The target is the KH-like domain of the GTPase Der from Thermoanaerobacter pseudethanolicus: KRITTGLLNNVLNEAMLMFPPPADKGKPLKVYYTSQVGIKPPSFVVFVNEPELMHFSYLRFIENTLRQNFGFEGVPVVISTRKRG

The starting binder is a nanobody: EVQLVESGGGLVQPGGSLRLSCAASGRTSSISVMAWYRQAPGKGRELVAGILNDGLTIYADSVKGRFTISRDNAKNTLYLQMNSLRPEDTAVYYCAALLIVRYTPDDTEPRKYIYWGQGTLVTVSS

Predicted structure:
Amino acid sequence: KRITTGLLNNVLNEAMLMFPPPADKGKPLKVYYTSQVGIKPPSFVVFVNEPELMHFSYLRFIENTLRQNFGFEGVPVVISTRKRG
Amino acid sequence: EVQLVESGGGLVQPGGSLRLSCAASGRTSSISVMAWYRQAPGKGRELVAGILNDGLTIYADSVKGRFTISRDNAKNTLYLQMNSLRPEDTAVYYCAALLIVRYTPDDTEPRKYIYWGQGTLVTVSS
């Protein structure tokens, strides 16, 4: 199942507005956008300012948002974090 | 559509406790995330705590160990137990809900799914 980039990012942006990443030692995580890079399994790359700032619990939140909104319940979802800029 | 009504705010001394409640009504079966935010005067709105529909919780570092978020699904009510309160916890506390939309492959347009309550004031002062 492939999700359009526009819809994917609107859904994630609204979710992250509700549940923003916690600041870590004065430098907040910035999430720029997310791309779907695979379908078997559904695979996503989250582009951020500093991958080391991505807490495991926040990555789980992103994963669950994708599962619940796009019908991936019970499916392994692969998410990686990559630095951009 | 979901409506959220907060209660339980008030004046409390440093070191004291308060319990905030947020009653949800409407299409509550679609709620995926509930959260408490707060906004102090002259500052932006910041996350306090959140709870997912599977029970996973997240807390701001400034409140860990002092605040507990919980949810009574039968009553559609979100709670925030605030212990060991400090003057810097003074803020308007807002309840928020994120709804599941369940997009199909034919969907191309986002739909509104974040709702906010009116807020309840918490003042921590001697």

The site is largely helical. It offers hydrophobic side chains, including Leu7, Val11, Met18, Phe19, Phe61 and Phe70, alongside polar ones such as Glu14, Gln68, Asn69 and Glu73. Numbering runs sequentially along each chain, not by an antibody scheme.

All structures here, and the effect of every swap, come from computer prediction rather than measurement. Each variant is compared with the baseline, the best design up to that point.

## Arg102Asn and Tyr103Lys

In the binder's CDR3, Arg102 forms a salt bridge with target Glu73. Tyr103 rests against target Leu7, Val11, Asn69 and Phe70, and shares a backbone-to-backbone hydrogen bond with Asn69. What happens with Arg102Asn and Tyr103Lys together?

Result: The variant is a poorer predicted binder, with no reliable placement on the target, so the starting design remains the baseline. Losing the charge pair, putting lysine in a hydrophobic patch, or both could be responsible.

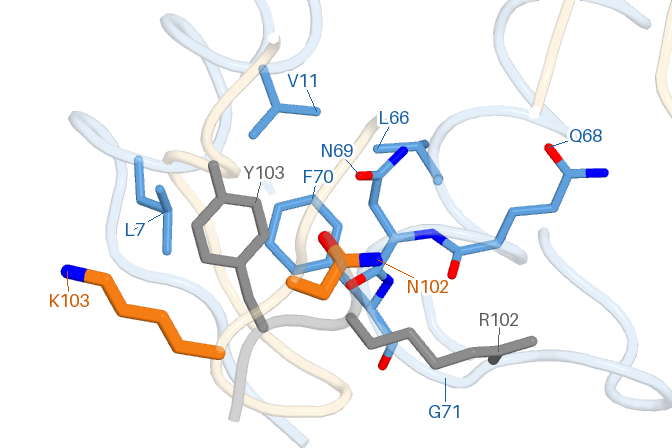
Arg102Asn and Tyr103Lys are overlaid on the earlier pose, with old side chains gray, new ones orange, and target residues including Leu7, Val11, Asn69 and Phe70 blue. The close-ups each come from a single predicted structure, whose polar contacts are dashed; a bond that most other predictions lack is treated as absent in the text.

## Pro110Ser

Pro110, also in CDR3, lies against target Leu7 and Asn10. How does the more flexible, polar side chain of Pro110Ser fare?

Result: The swap is predicted to be deleterious and is dropped. No dependable complex emerges. Proline may both hold the loop's shape and give Leu7 a nonpolar partner.

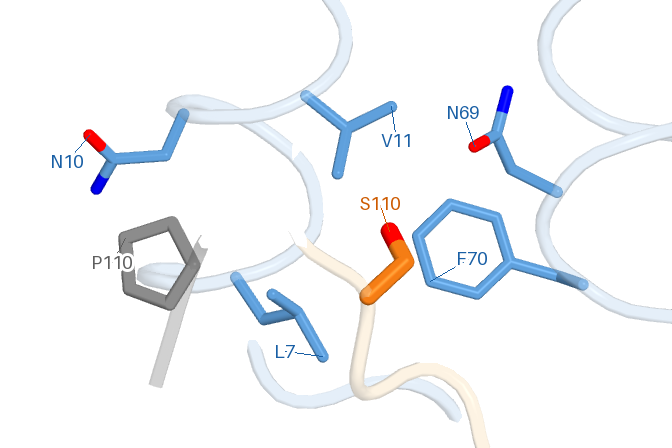
Pro110Ser is overlaid on the earlier pose near target Leu7, Asn10 and Val11.

## Val33Phe

Val33 in CDR1 touches two target rings, Phe19 and Phe61. What does adding another ring through Val33Phe do?

Result: It is predicted to be harmful, and valine stays. The binder's position becomes uncertain, plausibly because phenylalanine needs more room than the target's rings leave.

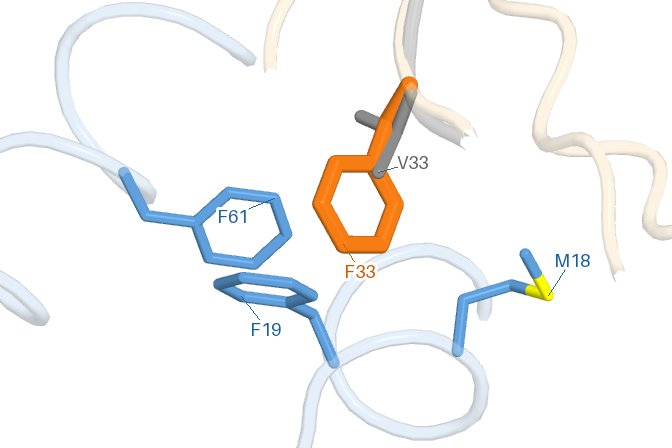
Val33Phe is overlaid on the earlier pose beside target Met18, Phe19 and Phe61.

## Gly50Ala and Leu98Tyr

Gly50 in CDR2 only grazes target Phe19, while Leu98 in CDR3 sits against target Ala15 and Met18. What follows when Gly50Ala and Leu98Tyr enlarge both?

Result: This is a poorer predicted binder, without a well-defined docking arrangement, and neither swap is kept. Either addition could crowd the surface around Met18 and Phe19, but their effects cannot be separated.

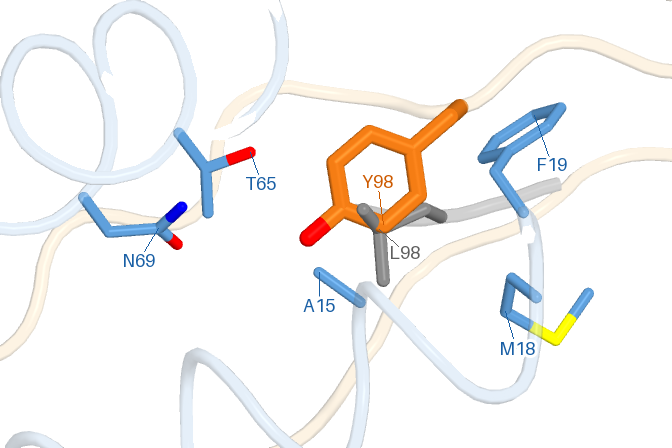
Leu98Tyr is shown with target Ala15, Met18, Phe19, Thr65 and Asn69.

## Leu56Glu and Ile100Leu

Leu56 in CDR2 has no consistent target partner, and Ile100 in CDR3 leans on target Gln68. Leu56Glu adds a negative charge, while Ile100Leu moves a side-chain branch. How does the pair do?

Result: The combination is predicted to be deleterious, and the baseline stands. With no trustworthy complex to inspect, both the new charge and the altered shape remain possible causes.

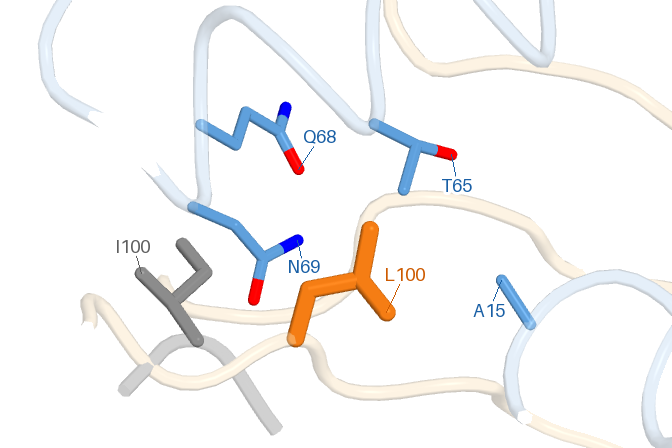
Ile100Leu is shown with target Ala15, Thr65, Gln68 and Asn69.

## Leu98Val

Leu98Val shortens the binder side chain that meets target Ala15 and Met18, while keeping it hydrophobic. What is the effect?

Result: The swap is predicted to be harmful, so leucine remains. The variant cannot be placed with confidence, but valine may simply fall short of the surface that leucine reaches.

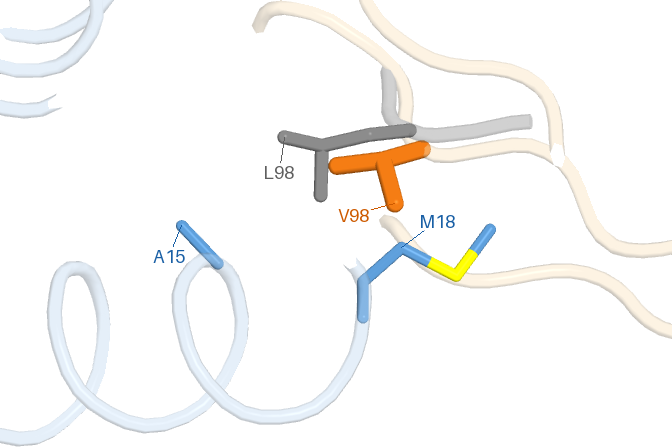
Leu98Val is shown beside target Ala15 and Met18.

## Asn53Ser

Asn53 in CDR2 makes no lasting contact with the target. What comes of Asn53Ser, which substitutes a smaller polar residue?

Result: The variant is a poorer predicted binder, with an unresolved binding mode, and is set aside. Target contacts do not explain this, though asparagine might support the shape of its own loop.

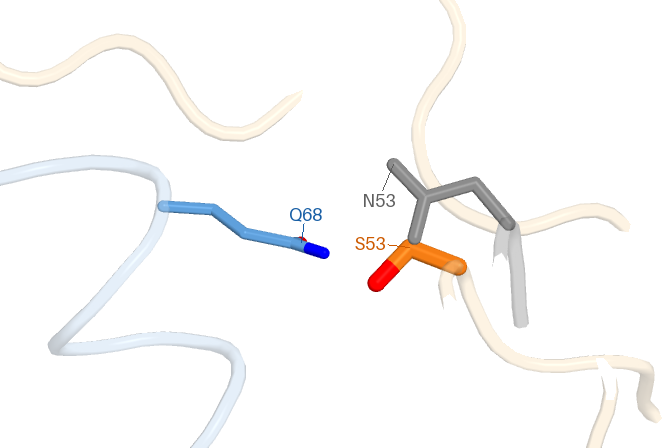
Asn53Ser is overlaid on the earlier pose with target Gln68.

## Ser32Tyr

Ser32 in CDR1 just brushes target Gln68. How does the much longer reach of Ser32Tyr affect the design?

Result: The swap is predicted to be neutral, and the baseline keeps serine. Tyrosine hydrogen-bonds to target Thr65 and lies against Thr65 and Gln68. These gains may only repay the cost of displacing water from a polar surface.

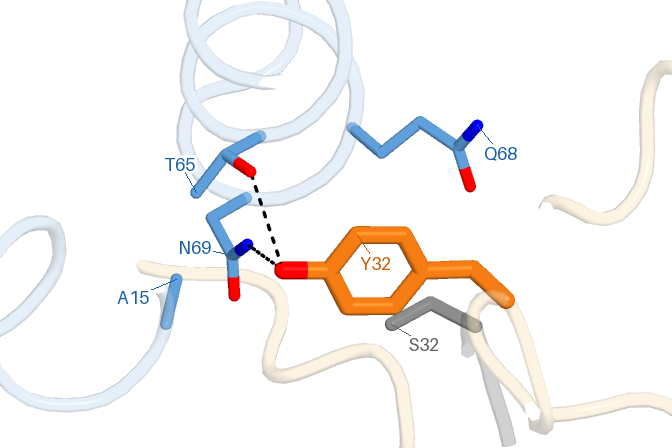
Ser32Tyr is shown with target Ala15, Thr65, Gln68 and Asn69.

## Ile114Tyr

Ile114 in CDR3 contacts target Glu14 and Met18. What happens when Ile114Tyr puts an aromatic ring there?

Result: Tyrosine is predicted to be deleterious and is not retained. The complex is left in doubt. Compact isoleucine probably fits this helix face more easily than a long, flat ring.

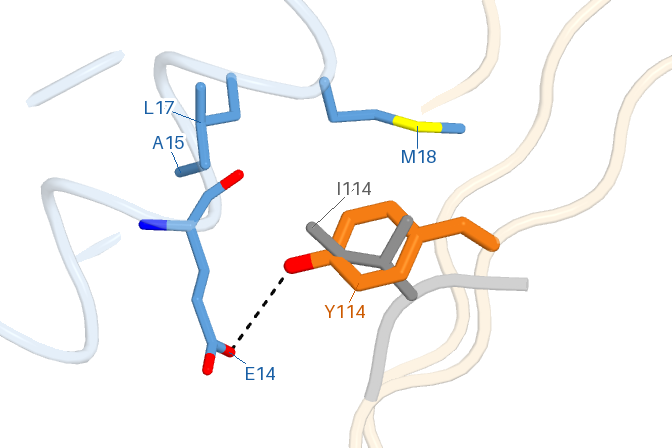
Ile114Tyr is shown with target Glu14, Ala15, Leu17 and Met18.

## Leu56Arg

Binder Leu56 still lacks a steady partner on the target. What does the long, positively charged side chain of Leu56Arg do?

Result: The variant is a better predicted binder and becomes the baseline. Arg56 forms a hydrogen bond to the backbone of target Ser57. Its reach and ability to donate hydrogen bonds likely account for the gain.

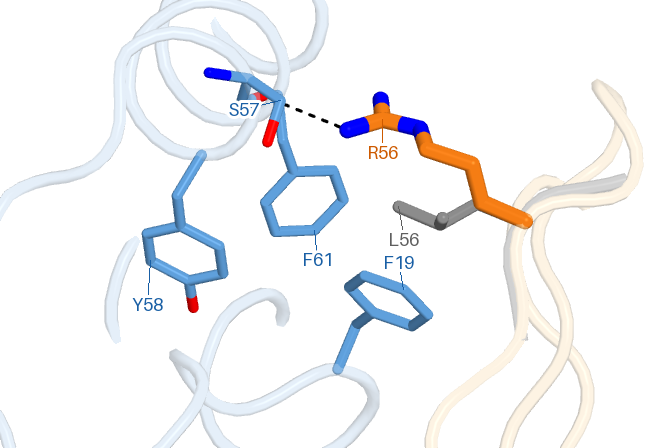
Leu56Arg is shown near target Phe19, Ser57, Tyr58 and Phe61, with the old binder overlaid on the new pose.

## Glu109Trp

Glu109 in CDR3 makes only glancing contact with target Leu7. How does Glu109Trp, which trades its charge for a large aromatic surface, compare?

Result: The swap is predicted to be strongly harmful, and glutamate stays. No convincing complex forms. So slight an original contact does not explain the drop, but tryptophan may clash or distort the loop.

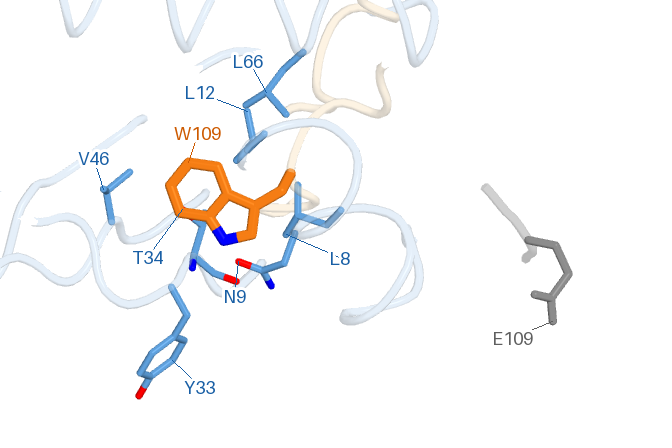
Glu109Trp is overlaid on the earlier pose with target residues including Leu8, Asn9, Leu12 and Tyr33.

## Tyr103Thr

Binder Tyr103 covers target Leu7, Val11, Asn69 and Phe70, with its backbone hydrogen-bonded to that of Asn69. Tyr103Thr keeps a hydroxyl on a smaller side chain. What is the outcome?

Result: This is a far poorer predicted binder, with no settled position on the target, and it is discarded. Threonine is probably too short to span the patch.

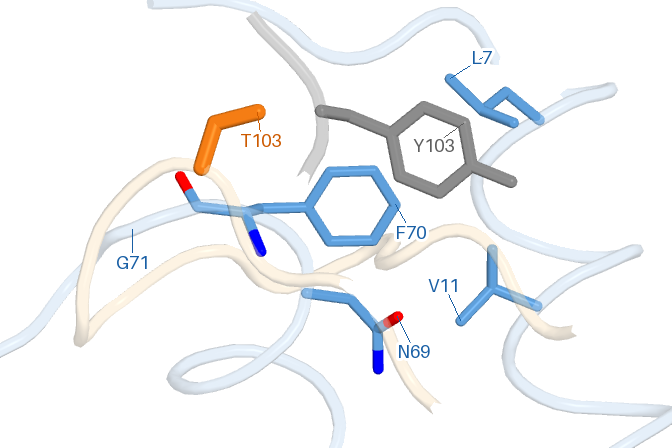
Tyr103Thr is overlaid on the earlier pose near target Leu7, Val11, Asn69 and Phe70.

## Tyr103Leu

Tyr103Leu offers those same target residues an aliphatic, fully hydrophobic side chain in place of the ring. How does it fare?

Result: Leucine is predicted to be highly deleterious, so tyrosine is retained. Docking is again uncertain. Hydrophobicity alone seems insufficient, suggesting that the ring's size and flat shape matter.

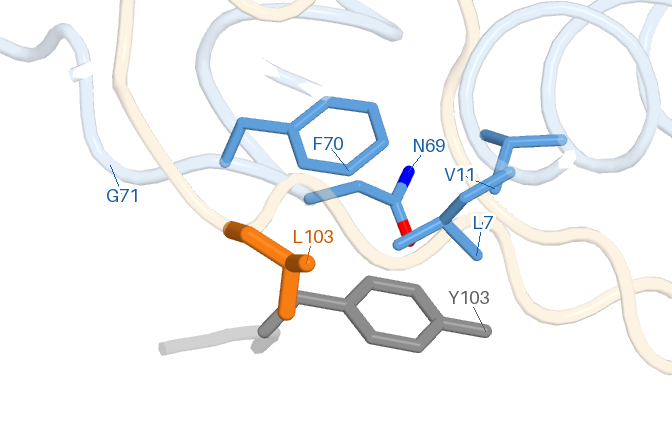
Tyr103Leu is overlaid on the earlier pose near target Leu7, Val11, Asn69 and Phe70.

## Ile58Ser

In the current baseline, Ile58 of CDR2 presses against target Phe19 and Pro20. What happens when Ile58Ser makes it small and polar?

Result: The swap is predicted to be strongly beneficial and joins Arg56 in the baseline. Ser58 still touches Phe19 but no longer Pro20. Binder Ala35 gains contact with target Met18, while binder Ala96 loses it. Binder Val33 parts from Phe19, and binder Tyr37 loses its hydrogen bond to the backbone of target Leu17.

These shifts do not readily explain so large a gain. One possibility is that the smaller residue relieves crowding against the target loop.

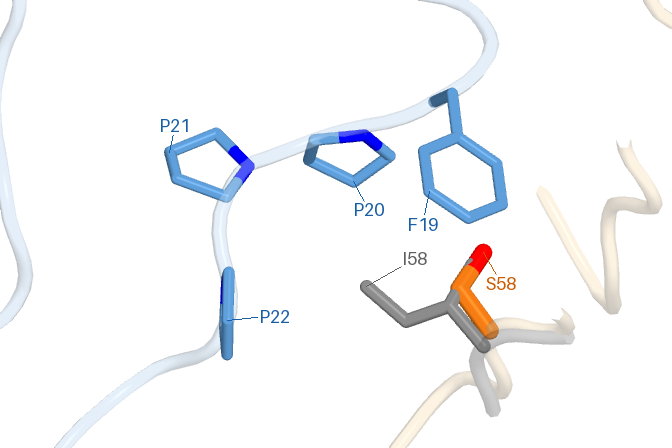
Ile58Ser is shown with target Phe19, Pro20, Pro21 and Pro22.

## Leu52Tyr

Leu52 in CDR2 now nestles against target Phe19 and Phe61. What does Leu52Tyr do among these rings?

Result: The variant is a much poorer predicted binder and is not carried forward. It has no reliable bound arrangement. As at binder position 33, the space appears to suit an aliphatic side chain better than a bulkier aromatic one.

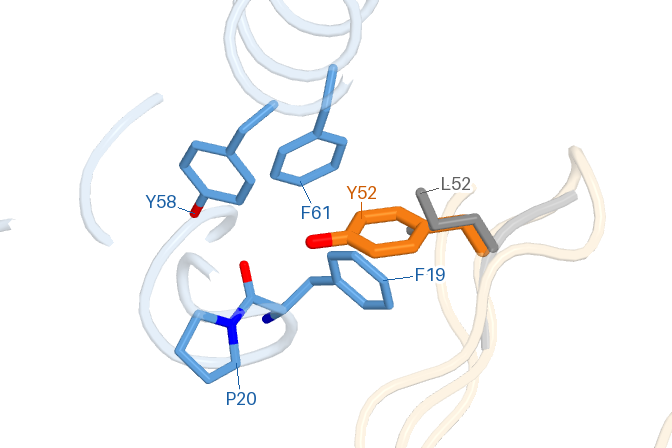
Leu52Tyr is overlaid on the earlier pose with target Phe19, Pro20, Tyr58 and Phe61.

## Arg56Leu and Tyr113Ala

Binder Arg56 hydrogen-bonds to the backbone of target Ser57. Tyr113 in CDR3 now hydrogen-bonds to target Asn10 and rests on Glu14. What follows when Arg56Leu restores leucine and Tyr113Ala removes the ring?

Result: Together the swaps are predicted to be helpful, and both enter the baseline. Leu56 now contacts target Phe19, while Ala113 hardly reaches Glu14. Binder Tyr37 regains its hydrogen bond to target Leu17, binder Ala96 returns to target Met18, and binder Leu98 adds contact with target Glu14.

Ser58 may leave room for leucine to approach Phe19, or the smaller residue at 113 may let CDR3 settle differently. Neither swap can be credited alone.

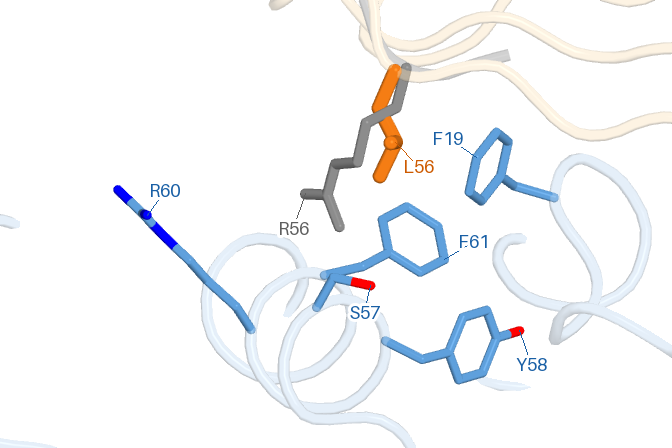
Arg56Leu is shown with target Phe19, Ser57, Tyr58, Arg60 and Phe61.

## What the predictions favor

The last variant is the best overall and a far better predicted binder than the start, from which it differs only by Ile58Ser and Tyr113Ala. Its interface is modelled with confidence.

Its sequence is: EVQLVESGGGLVQPGGSLRLSCAASGRTSSISVMAWYRQAPGKGRELVAGILNDGLTSYADSVKGRFTISRDNAKNTLYLQMNSLRPEDTAVYYCAALLIVRYTPDDTEPRKAIYWGQGTLVTVSS

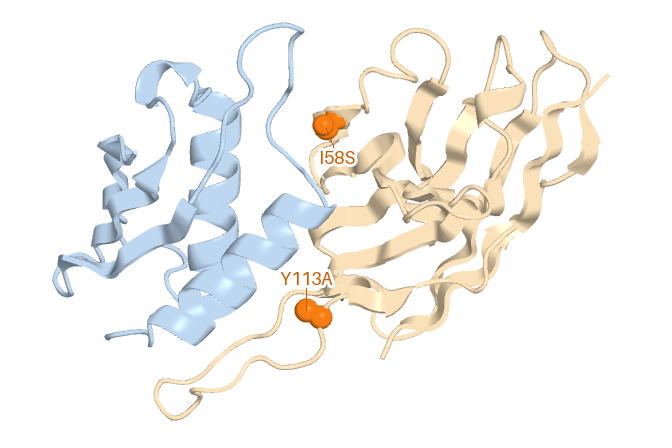
The final complex has the target in pale blue and the binder in pale orange, with Ile58Ser and Tyr113Ala as orange spheres.

The predictions favor moderately sized aliphatic residues around target Met18, Phe19 and Phe61, supplied by binder Val33, Leu52, Leu98 and Ile114. Aromatic swaps at 33, 52 and 114 are disfavored, as is shortening Leu98. Small serine is strongly preferred to isoleucine at binder position 58. The choice at 56 may depend on context: arginine is favored alongside Ile58, yet the best design has leucine with Ser58 and Ala113.

At the patch formed by target Leu7, Val11 and Phe70, the predictions favor the ring of binder Tyr103, with Pro110 nearby. Polar links complete the modelled interface: the backbones of binder Val101 and Tyr103 bond to target Asn69, binder Arg102 pairs with target Glu73, and binder Tyr37 bonds to the backbone of target Leu17.

The predictions argue against shrinking Tyr103, putting serine at 53 or 110, or putting tryptophan at 109. Even a binder residue with little target contact may matter, and added contacts, as with Ser32Tyr, need not improve predicted binding.